Target, the HTH TFE/IIEalpha-type domain of Saccharolobus solfataricus transcription factor E: AEDLFINLAKSLLGDDVIDVLRILLDKGTEMTDEEIANQLNIKVNDVRKKLNLLEEQGFVSYRKTRDKDSGWFIYYWKPNIDQIN

Starting binder, a 123-residue nanobody: EVQLVESGGGVVQPGRSLRLSCAASGFTISSYYTHWVRQAPGKGLEWIGNIAIGGNTEYNPSLKSLVTISRDDSTNTLYLQMNSLRAEDTAIYYCARDEFNHGEIVPSEDDYWGKGTLVTVSS

The site had two parts. The target's Trp72 and its neighbours met the nanobody framework and part of CDR3, while a polar target helix carrying Asn45, Arg48, Lys49 and Asn52 faced CDR3, where every substitution lay. Numbering is sequential along each chain. All structures and binding changes came from computational prediction rather than experiment.

## Variant 1: position 102

In the p.His102Phe variant, the binder's predicted hold on the target was weaker. Histidine had hydrogen-bonded to target Asn52, whereas phenylalanine could only rest against Asn52 and Tyr75. Binder Glu104 also lost its salt bridge to target Lys64, and new hydrogen bonds from binder Asp110 apparently did not compensate.

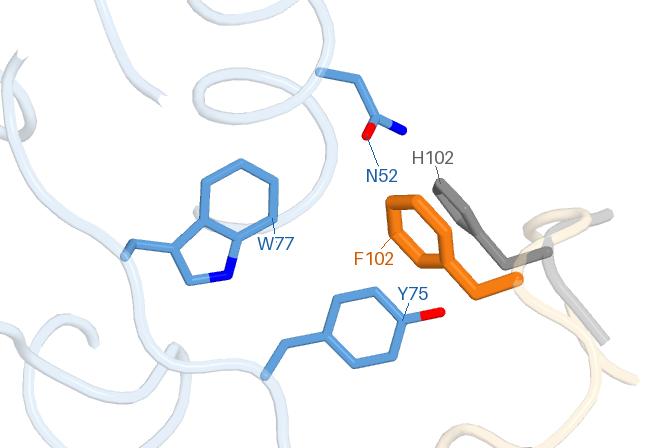
The p.His102Phe substitution, old side chain gray and new orange, with target Asn52, Tyr75 and Trp77 in blue. Only one of the repeated predictions is pictured each time, with dashes for its possible hydrogen bonds; the text follows the consensus of the predictions, so the two can differ.

## Variant 2: positions 102, 104 and 108

What p.His102Phe + p.Glu104Tyr + p.Ser108Gly did to modelled binding was weaken it. The original side chains had made polar contacts with target Asn52, Lys64, Tyr75 and Asn45. Losing these may have mattered, but the variant could not be placed reliably.

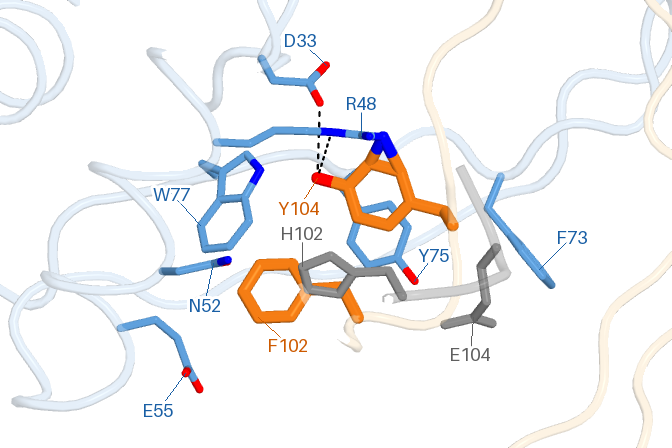
Substitutions p.Glu104Tyr and p.His102Phe near target Arg48, Asn52 and Tyr75.

## Variant 3: position 100

Swapping in p.Phe100Tyr left a weaker predicted binder. Phenylalanine had lain against target Asn45, Arg48 and Lys49. The new complex was too uncertain to show why an added hydroxyl hurt.

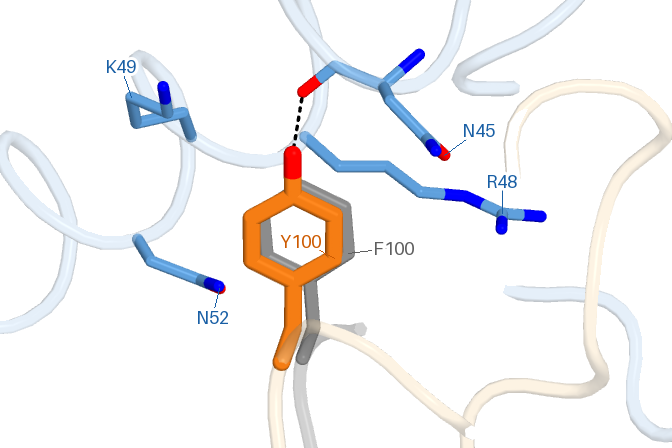
The p.Phe100Tyr substitution beside target Asn45, Arg48, Lys49 and Asn52.

## Variant 4: positions 100, 108 and 109

Together, p.Phe100Tyr + p.Ser108Gly + p.Glu109Asp seemed to diminish predicted affinity sharply. Glycine removed the hydroxyl that had bonded to target Asn45 and may have loosened the loop, while binder Glu109 had no lasting contact to lose. No dependable binding geometry emerged.

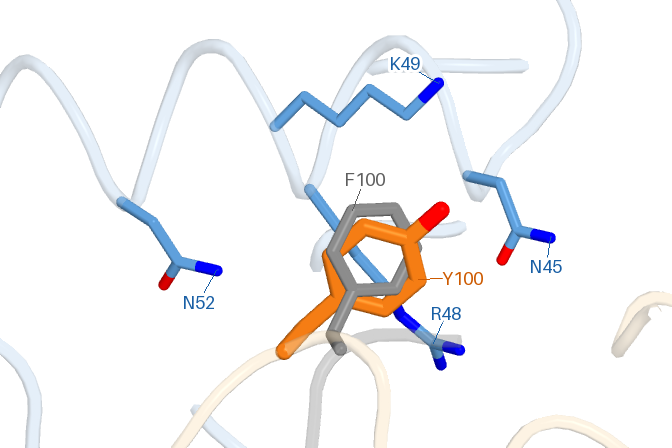
The p.Phe100Tyr substitution with target Asn45, Arg48 and Lys49.

## Variant 5: positions 100, 104 and 109

With p.Phe100Tyr + p.Glu104Tyr + p.Glu109Asp, the computed hold was far weaker. Tyrosine could not preserve binder Glu104's salt bridge to target Lys64, but without a trustworthy structure the size of the drop went unexplained.

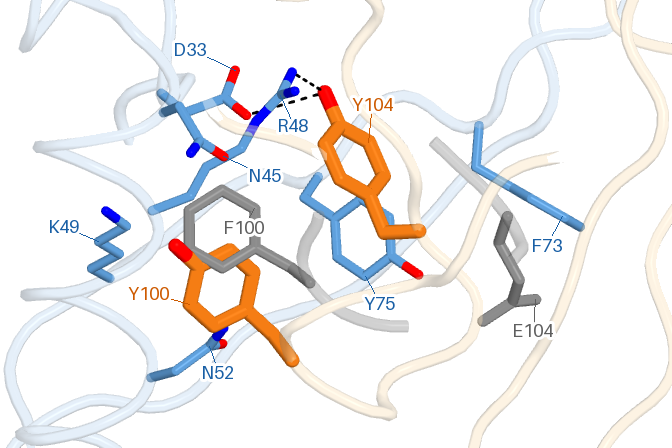
Substitutions p.Glu104Tyr and p.Phe100Tyr near target Arg48, Lys49, Phe73 and Tyr75.

## Variant 6: positions 102 and 105

The effect of p.His102Phe + p.Ile105Pro was to leave predicted binding about as it was. The hydrogen bond to target Asn52 disappeared, and position 105 moved from target Arg48 and Tyr75 to Trp72 and Phe73, taking over binder Glu104's backbone bond to the latter. Framework Leu45 also engaged target Trp72. Gains plausibly balanced losses, and the starting design remained the reference.

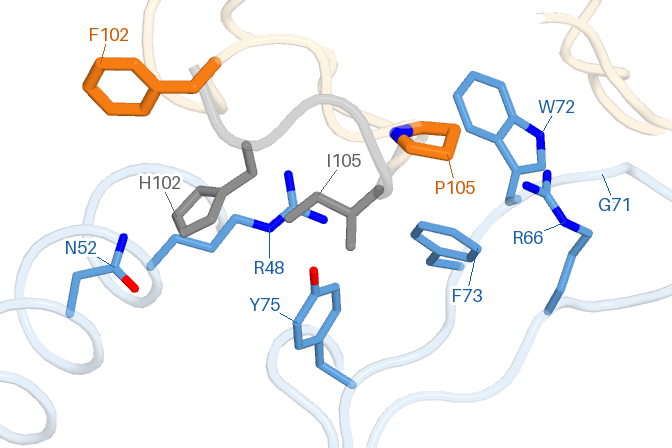
Substitutions p.Ile105Pro and p.His102Phe with target Asn52, Trp72 and Phe73.

## Variant 7: positions 102 and 104

Introducing p.His102Phe + p.Glu104Tyr made the nanobody a weaker binder in the prediction. The side chains that had bonded to target Asn52, Lys64 and Tyr75 were gone, and where their replacements sat remained unresolved.

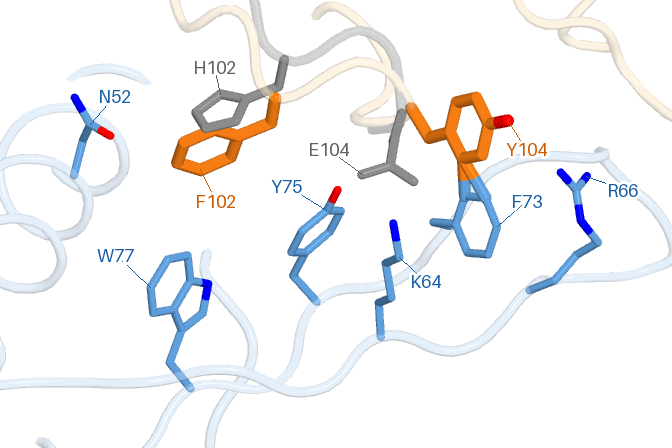
Substitutions p.Glu104Tyr and p.His102Phe beside target Asn52, Lys64 and Tyr75.

## Variant 8: positions 104, 109 and 110

The set p.Glu104Tyr + p.Glu109Asp + p.Asp110Leu appeared to enhance computed affinity and became the reference. Position 104 left target Lys64 and Phe73 to lie among Arg48, Tyr62 and Tyr75 and hydrogen-bond to Asn52. Position 109, previously unengaged, formed a salt bridge with target Arg48. Position 110 traded target Lys43 and Asn45 for Trp72, a natural partner for leucine, and binder Glu58 in CDR2 paired with target Arg66.

The loop seemed to have reseated. Only the leucine had not been tried before, but no variant isolated its contribution.

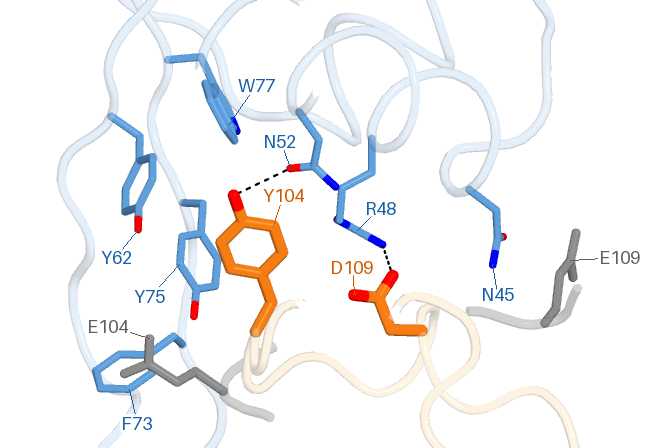
Substitutions p.Glu104Tyr and p.Glu109Asp with target Arg48, Asn52, Tyr62 and Tyr75.

## Variant 9: position 100

In this p.Phe100Tyr variant, the modelled hold was essentially unchanged, and the reference stood. Either ring lay against target Asn45 and Lys49. Position 100 had lost its contact with target Arg48 in variant 8, and that altered setting perhaps accommodated the hydroxyl disfavoured in variant 3.

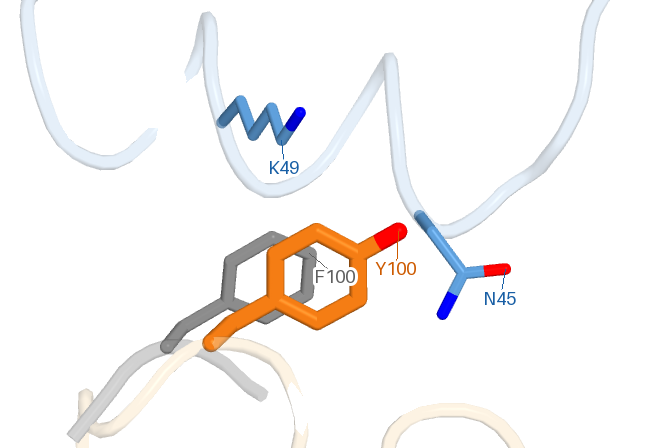
The p.Phe100Tyr substitution beside target Asn45 and Lys49.

## Variant 10: positions 100 and 102

What p.Phe100Glu + p.His102Ser did was weaken predicted binding. Glutamate kept contact with target Lys49 but not Asn45, and serine only grazed Asn52, where histidine had hydrogen-bonded. Binder Asp109 also lost its salt bridge to target Arg48. The helix may be better covered by rings than by these polar replacements.

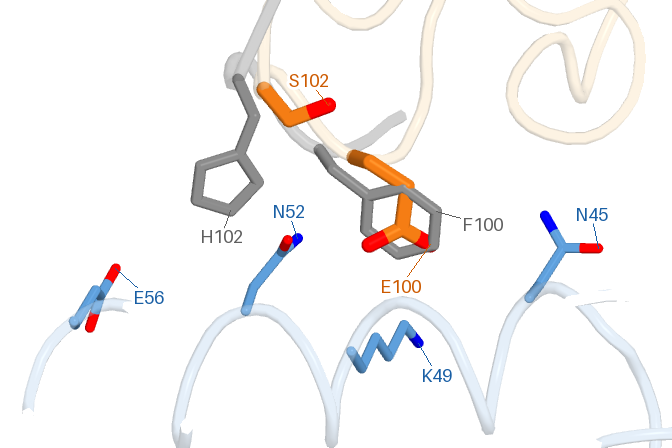
Substitutions p.Phe100Glu and p.His102Ser near target Asn45, Lys49 and Asn52.

## Variant 11: positions 100 and 102

Swapping in p.Phe100Tyr + p.His102Phe gave a slightly stronger predicted binder, which became the reference. Binder Tyr100 touched only target Lys49, while binder Phe102 gave up the hydrogen bond to target Asn52 but lay across both Asn52 and Lys49. Since tyrosine alone had been neutral, the small gain probably involved phenylalanine. Unlike in variant 1, binder Tyr104 was there to offer target Asn52 a polar partner.

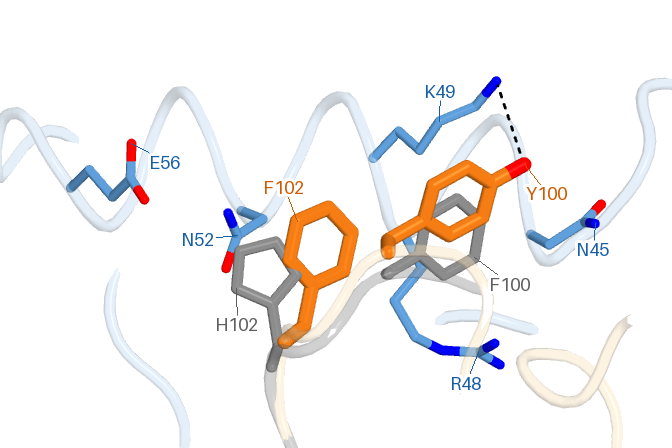
Substitutions p.His102Phe and p.Phe100Tyr with target Asn45, Lys49 and Asn52.

## Variant 12: positions 100 and 105

The pair p.Tyr100Phe + p.Ile105Pro seemed to diminish modelled affinity greatly. Position 100 still met target Lys49. Proline kept isoleucine's contacts with target Trp72 and Phe73 but lost its backbone hydrogen bond to Tyr75, plausibly for want of an amide hydrogen. Binder Phe102 also came off the helix. In variant 6, position 105 had no such bond to lose, which might explain the contrast, though proline was never tested alone.

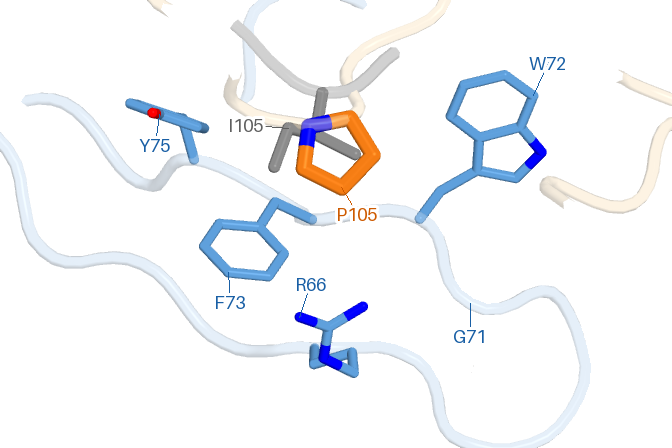
The p.Ile105Pro substitution beside target Trp72, Phe73 and Tyr75.

## Variant 13: position 99

In the p.Glu99Ser variant, the predicted hold was stronger, making it the reference. Glutamate had merely brushed target Asn45, and serine made no consistent contact, so the contacts did not explain the gain.

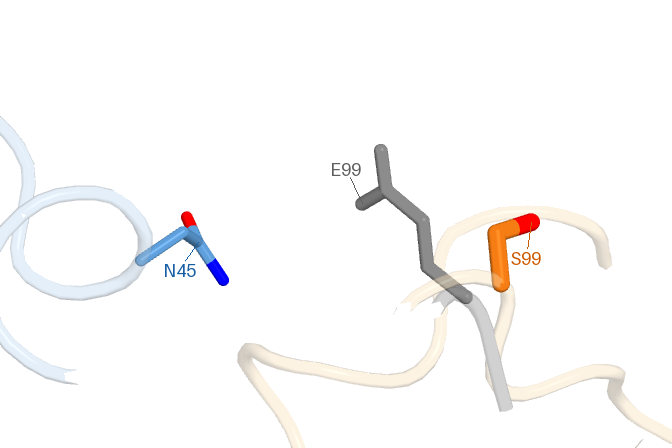
The p.Glu99Ser substitution near target Asn45.

## Variant 14: positions 100 and 106

The effect of p.Tyr100Leu + p.Val106Asp on computed binding was to weaken it severely. Leucine still met target Asn45 and Lys49 and added Arg48. Aspartate formed a salt bridge with that arginine but gave up valine's contact with target Tyr75, and binder Ser108 lost its bonds to target Asn45 and Arg48. The new charge may have disrupted an existing network, although the two substitutions were not separated.

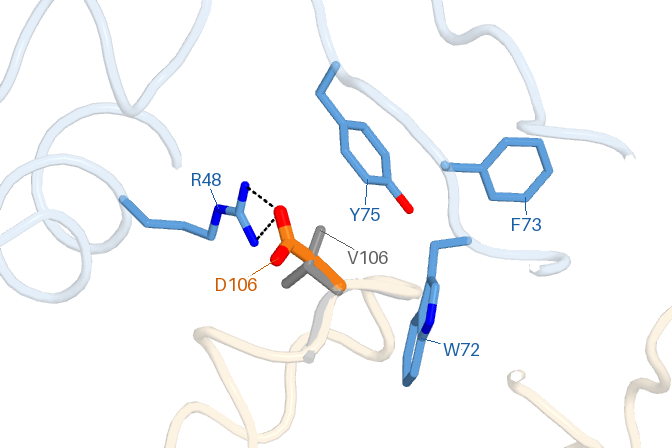
The p.Val106Asp substitution with target Arg48, Trp72 and Tyr75.

## The resulting interface

The best design was variant 13, predicted to bind far better than the start: EVQLVESGGGVVQPGRSLRLSCAASGFTISSYYTHWVRQAPGKGLEWIGNIAIGGNTEYNPSLKSLVTISRDDSTNTLYLQMNSLRAEDTAIYYCARDSYNFGYIVPSDLDYWGKGTLVTVSS

It carried p.Glu99Ser + p.Phe100Tyr + p.His102Phe + p.Glu104Tyr + p.Glu109Asp + p.Asp110Leu, and its interface was modelled with confidence.

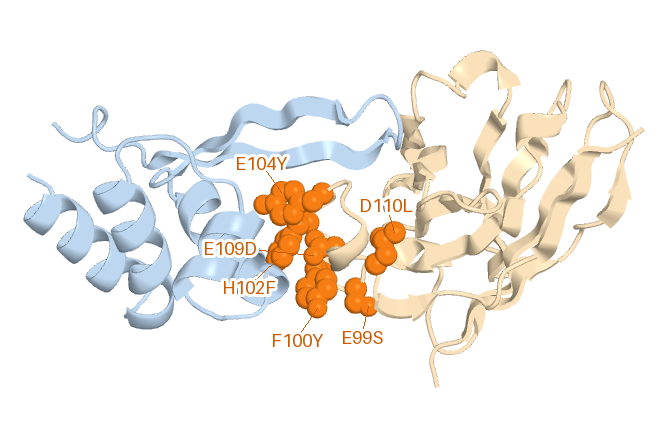
The final complex, target pale blue and binder pale orange, with side chains that differ from the start as orange spheres.

The predictions favoured surrounding target Trp72 with hydrophobic binder residues: Val37, Trp47, Ile105, Pro107 and Leu110. Backbone hydrogen bonds from binder Leu45, Trp47 and Ile105 secured that region, with Glu58 meeting target Arg66. Against the helix, they favoured aromatic rings at binder positions 100 and 102, a tyrosine at 104 reaching target Asn52, and polar Ser108 and acidic Asp109 engaging target Asn45 and Arg48. Serine was preferred to glutamate at 99.

The changes to avoid, each seen only in combination, were losing the rings at 100 and 102, a charge at 106, glycine at 108 and, in the reseated loop, proline at 105. Context mattered, since binder Tyr100 and Phe102 each lowered predicted binding at the start and were favoured together after positions 104, 109 and 110 had changed.